Client: Which surface of the target does this binder cover?

Consultant: It lies across the strands of a YggL family protein from unclassified Roseateles, reaching a neighbouring helix and the C-terminal stretch.

Client: Here is the target: MKQNPPQARQRSRRQRKKLRIGEFQELAFDVHATLKAELDDAAQERFIDELLLQLILPRGLDFGGGASGGFVAKLGRGSATEADREAVAAWFRARSEVAAVTVSPLQDAWHDGTQYVLTPQA

And the starting minibinder, 81 residues long: LRHLNVPPAVLKSFLVFLRGLEREHPELIDPAMRAFERVVEAGVPDDADWEVVVESPGGRRYLFYHLFRRGRRYFFDRPLN

Predicted structure:
Amino acid sequence: MKQNPPQARQRSRRQRKKLRIGEFQELAFDVHATLKAELDDAAQERFIDELLLQLILPRGLDFGGGASGGFVAKLGRGSATEADREAVAAWFRARSEVAAVTVSPLQDAWHDGTQYVLTPQA
Amino acid sequence: LRHLNVPPAVLKSFLVFLRGLEREHPELIDPAMRAFERVVEAGVPDDADWEVVVESPGGRRYLFYHLFRRGRRYFFDRPLN
Repeated sequence: MKQNPPQARQRSRRQRKKLRIGEFQELAFDVHATLKAELDDAAQERFIDELLLQLILPRGLDFGGGASGGFVAKLGRGSATEADREAVAAWFRARSEVAAVTVSPLQDAWHDGTQYVLTPQA
Repeated sequence: LRHLNVPPAVLKSFLVFLRGLEREHPELIDPAMRAFERVVEAGVPDDADWEVVVESPGGRRYLFYHLFRRGRRYFFDRPLN
């Protein structure tokens, strides 16, 4: 798990909560799937709709991506869990369209070193 | 980077959308951020439904939805034909 970098002095609890760092860190993960064959647009739409309705929404999660995988986080405040990682892997693995699936370790949802940085307003 | 004035839950869901979009279309990250900023700067109220649409060079469209009135937010990375 990636830790926040050291700061020059210190950050207040309010600052840590606002920035989603320290005890307020929120965790998420990637899913990567290899499909047996390319899906046409209609099949991809059905696959994604089923993913959202059968897995993502019932678990209070959020998802960005497509049939070959994406990024999974807790909807709203909080962290995805190890149980969520297992459930996502199992759902993809059970799909006839999927040849293989892996899920990443839990990682920071906000500050993982991506090329884009967005900061919540207070 | 620009500090966006949006509710934290909306910002988090947009980051989830960007992470998914980046996997297949990293070239669309900047356009998506600009489109989102324009919607936010226009002052779309939290009590209205709105969306951000990003189009790839191949003409495939990707949507980020905010469905306020239903008490839910949906973030879909799916093509529109």

How are substitutions judged?

Consultant: Each candidate is built on the running best and compared with it. All structures and binding effects are computed, not measured.

Client: What comes of R19->S in the binder's first helix, with R60->F in its third strand?

Consultant: A large predicted loss. Binder R19 originally touches target F71 and T114, hydrogen-bonds to Q107 and forms a salt bridge with D112, while binder R60 has no stable partner. Serine probably cannot span that site, but the candidate cannot be placed reliably, and neither substitution is isolated.

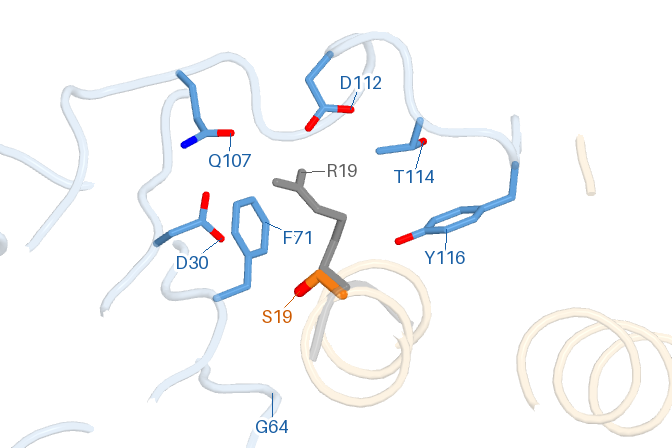
R19->S laid onto the earlier pose near target F71, Q107 and D112, with the old side chain gray, the new one orange and target residues blue. Here and below, any dashes link polar atoms that lie close in one sampled model; the text goes by what most predictions agree on, which may be fewer bonds.

Client: And Y74->F, in the fourth strand?

Consultant: Predicted affinity is essentially unchanged. The tyrosine only grazes target L57, and phenylalanine finds no lasting contact, so the hydroxyl seems to matter little here. The starting design remains the running best.

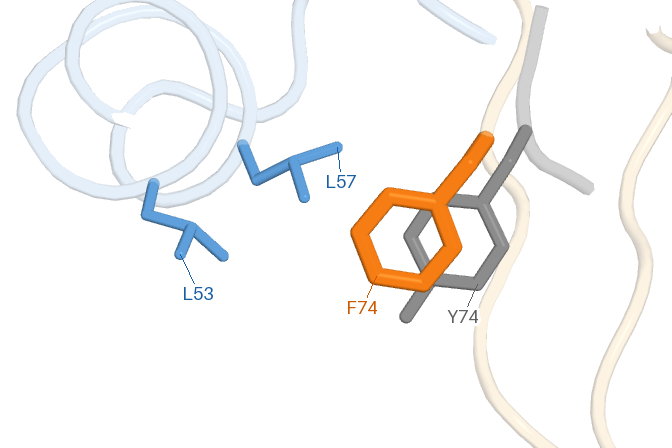
Y74->F beside target L53 and L57.

Client: What about I29->G in the second helix, with D77->H in the fourth strand?

Consultant: That candidate ranks far higher and becomes the running best. Where aspartate hardly reached target G65, H77 rests against it and makes a backbone-to-backbone hydrogen bond. G29 gives up most of isoleucine's contact with target Y116, but the backbone of binder D30 now bonds to that tyrosine. Better strand pairing or extra room around Y116 could each contribute, and I cannot separate them.

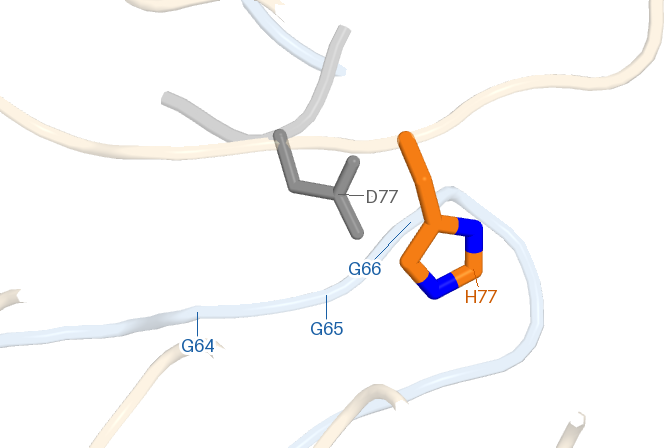
D77->H with target G64, G65 and G66.

Client: How does R19->P with G20->Y fare, both in the first helix?

Consultant: Predicted affinity decreases sharply. Binder Y20 gains contact with target D30, G69 and G70. However, P19 retains only target G113, losing arginine's contact with F71 and its hydrogen bonds to Q107 and the nearby loop backbone. Proline also strains helices. Both candidates lacking R19 fall far behind, which suggests it matters, though each carries another substitution.

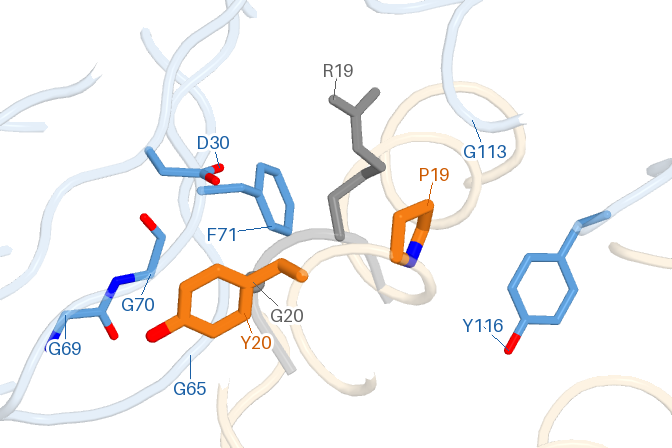
R19->P and G20->Y among target D30, G69, G70, F71 and G113.

Client: And G20->F alone?

Consultant: It is predicted to bind better, so F20 joins G29 and H77 in the running best. Glycine merely skimmed the surface, whereas the ring lies over target G64, G65, G69 and G70. Glycines leave their backbone exposed, plausibly offering a flat bed for an aromatic ring. This also makes proline the likelier culprit in the previous pair.

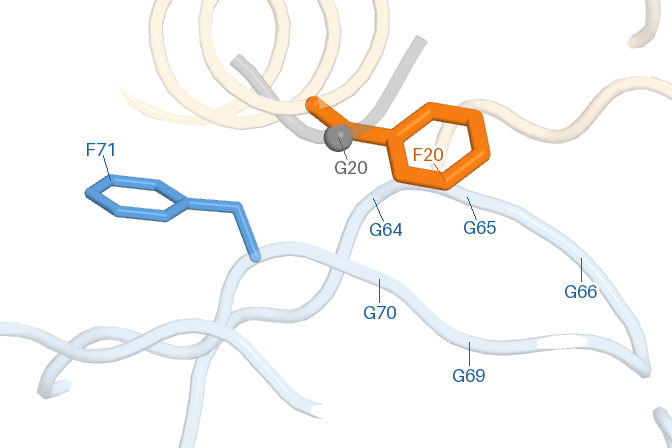
G20->F with target G64, G65, G69 and G70.

Client: What does R23->E do, a turn further along that helix?

Consultant: It ranks far lower. Binder R23 forms a salt bridge with target D30, which glutamate scarcely contacts. Reversing the charge probably turns attraction into repulsion, and the arginine stays.

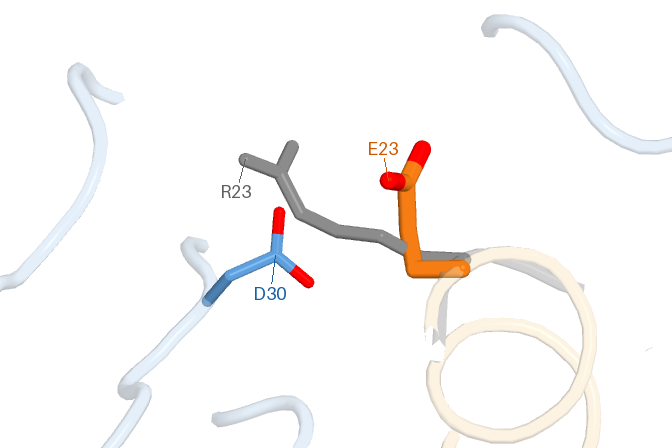
R23->E beside target D30.

Client: Suppose P8->V in the first helix comes with R78->K in the fourth strand?

Consultant: The predicted loss is large. Valine touches target P120, as proline did. Lysine keeps the salt bridge to target D41 and the contact with Q44, but drops the bridge to E45. Arginine's broader charged group may suit this acidic helix better, although the pair leaves the cause uncertain.

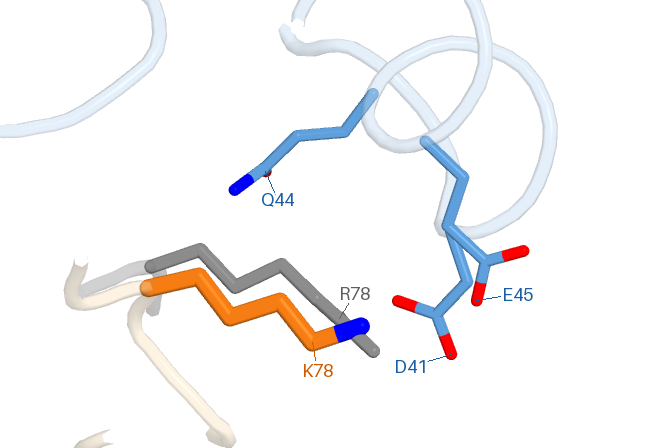
R78->K facing target D41, Q44 and E45.

Client: What about L15->F, in the first helix?

Consultant: Predicted affinity decreases. Leucine sits against target W110 and L118, and phenylalanine keeps both while adding T114 and Y116. Meanwhile, binder R2 loses its backbone pairing with target Q115 and its contact with Y116. The larger ring may disturb the neighbouring strand, costing more than it gains locally.

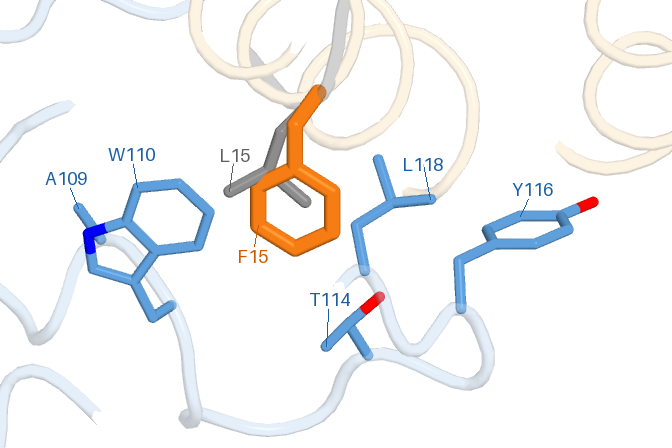
L15->F among target W110, T114, Y116 and L118.

Client: And L4->T, in the first strand?

Consultant: This candidate is predicted to bind worse. Binder L4 makes backbone hydrogen bonds with target V117 and T119, while threonine holds no consistent contact. Those bonds do not involve the side chain, so I infer that leucine helps position the strand for pairing.

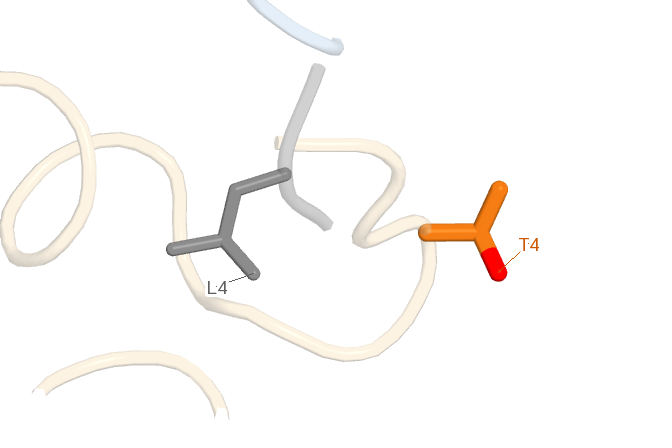
L4->T, with the old binder laid onto the new pose and no target residue near enough to draw.

Client: How does M33->N, in the second helix, compare?

Consultant: It brings a large predicted loss. Methionine contacts target Y116 and L118, but asparagine reaches only Y116. A short, polar amide is probably a poor cover for this hydrophobic patch.

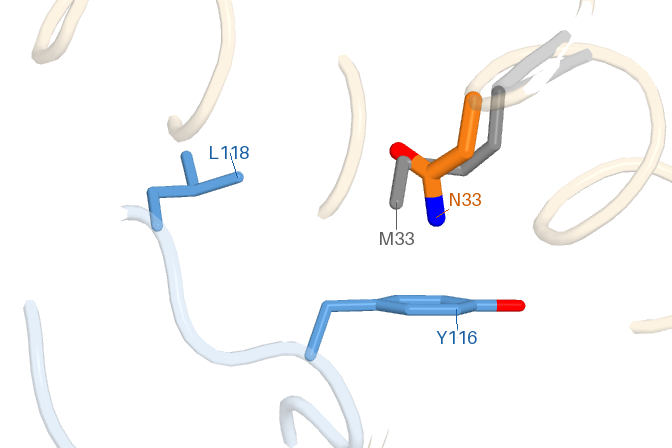
M33->N near target Y116 and L118.

Client: Back in the first helix, what happens with P8->S alone?

Consultant: It ranks about level, so the running best keeps proline. Contact with target P120 gives way to a hydrogen bond with the backbone of Q121, perhaps an even trade. Binder R78 also loses its bridge to target E45 here, so that bridge alone is unlikely to explain the result for P8->V with R78->K.

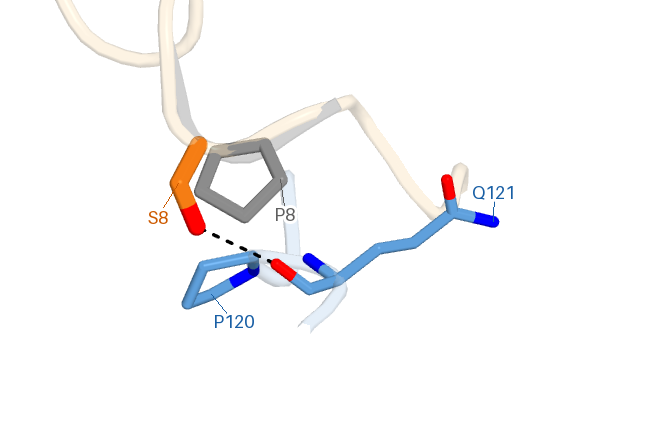
P8->S beside target P120 and Q121.

Client: And N5->E in the first strand, with F76->I in the fourth?

Consultant: Predicted affinity decreases steeply. Binder F76 nestles against target I48, L52 and F63, whereas isoleucine just brushes L52. Binder N5 has only marginal contact with target T119 and Q121, which glutamate loses. Vacating the hydrophobic patch seems the likelier cause, but binder R2 also loses its pairing with target Q115, and either substitution could contribute.

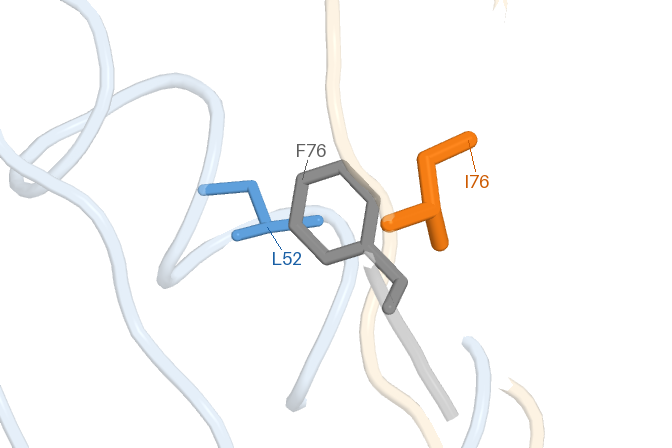
F76->I near target L52, with the old binder laid onto the new pose.

Client: What follows from V16->N, in the first helix?

Consultant: A predicted loss. Valine contacts target F63 and F71. Asparagine keeps F71 and hydrogen-bonds to the backbone of A109, but leaves F63, and binder R19 loses its hold on target F71 and Q107. The new bond apparently cannot compensate for putting a polar group on this aromatic surface.

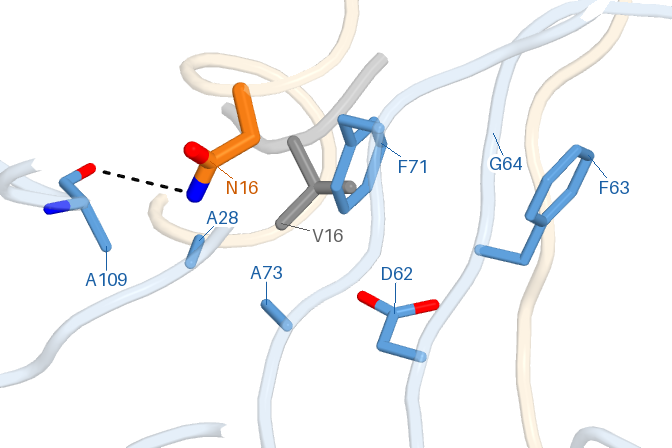
V16->N among target F63, F71 and A109.

Client: How about V40->A, in the second helix?

Consultant: The ranking hardly moves, and valine is retained. It only grazes target Q121, and alanine has no persistent contact, so this position looks peripheral.

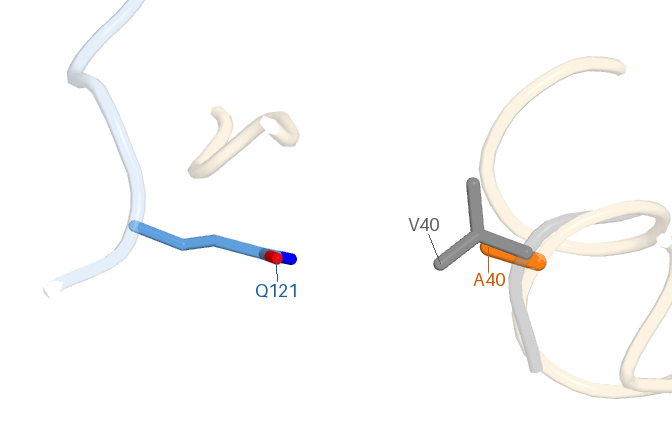
V40->A near target Q121.

Client: And H77->Y, in the fourth strand?

Consultant: It is predicted to bind about equally well, and histidine stays. Tyrosine preserves the backbone hydrogen bond and contact with target G65, adding G66 without evident benefit. The pairing may matter more than which ring sits here.

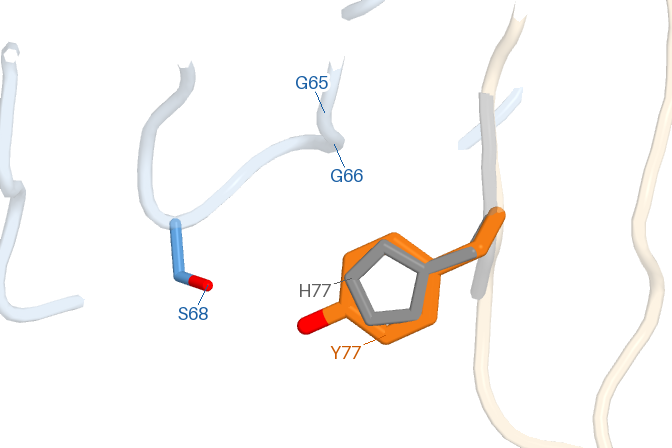
H77->Y with target G65, G66 and S68.

Client: What about N5->P in the first strand, with F76->K in the fourth?

Consultant: That pair ranks far lower. Lysine abandons target I48, L52 and F63 for contact with E45 and a salt bridge to D49. Proline loses asparagine's faint contacts and may distort its strand. Both candidates replacing F76 suggest that the patch favors the ring, but both also alter binder N5, so the attribution remains tentative.

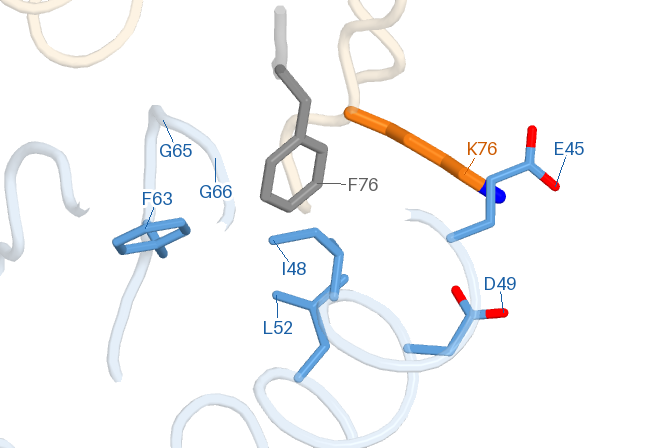
F76->K among target E45, I48, D49, L52 and F63.

Client: Which design is best overall?

Consultant: The one carrying G20->F, I29->G and D77->H. It ranks far higher than the start, and its interface is predicted with confidence. Its sequence is: LRHLNVPPAVLKSFLVFLRFLEREHPELGDPAMRAFERVVEAGVPDDADWEVVVESPGGRRYLFYHLFRRGRRYFFHRPLN

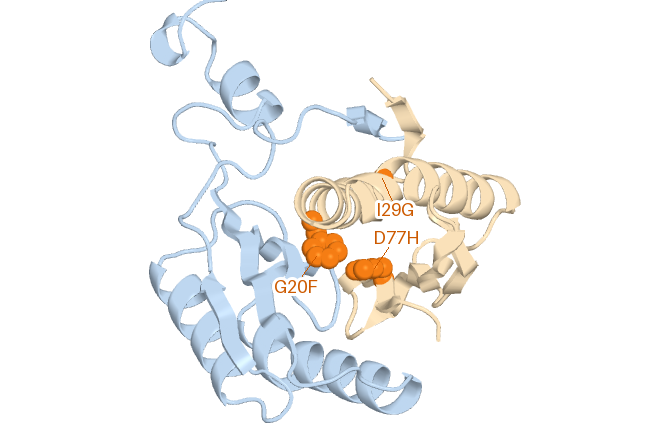
The whole final complex, target pale blue and binder pale orange, with the side chains changed by G20->F, I29->G and D77->H as orange spheres.

Client: So what does this target want from a binder?

Consultant: The predictions favor well-fitted hydrophobic side chains: binder F20 over the target's glycine-rich surface, V16 against target F63 and F71, L15 against W110 and L118, and M33 against Y116 and L118. They also favor a positive charge at binder position 23, opposite target D30. Paired substitutions suggest, less firmly, keeping binder R19 by the target's Q107 loop, F76 on the I48 and L52 patch, and R78 at the acidic helix.

Backbone pairing completes the modelled interface, with the binder's first strand, including L4, along target Q115 to Q121, and its fourth strand against target G65. Histidine and tyrosine serve equally at binder position 77, though the predicted gain for H77 comes only together with G29.

The predictions argue against polar replacements at binder positions 4, 16 and 33, a bulky ring at 15, and a negative charge at 23. They also discourage accepting a new local contact at the expense of the packing and pairing around it.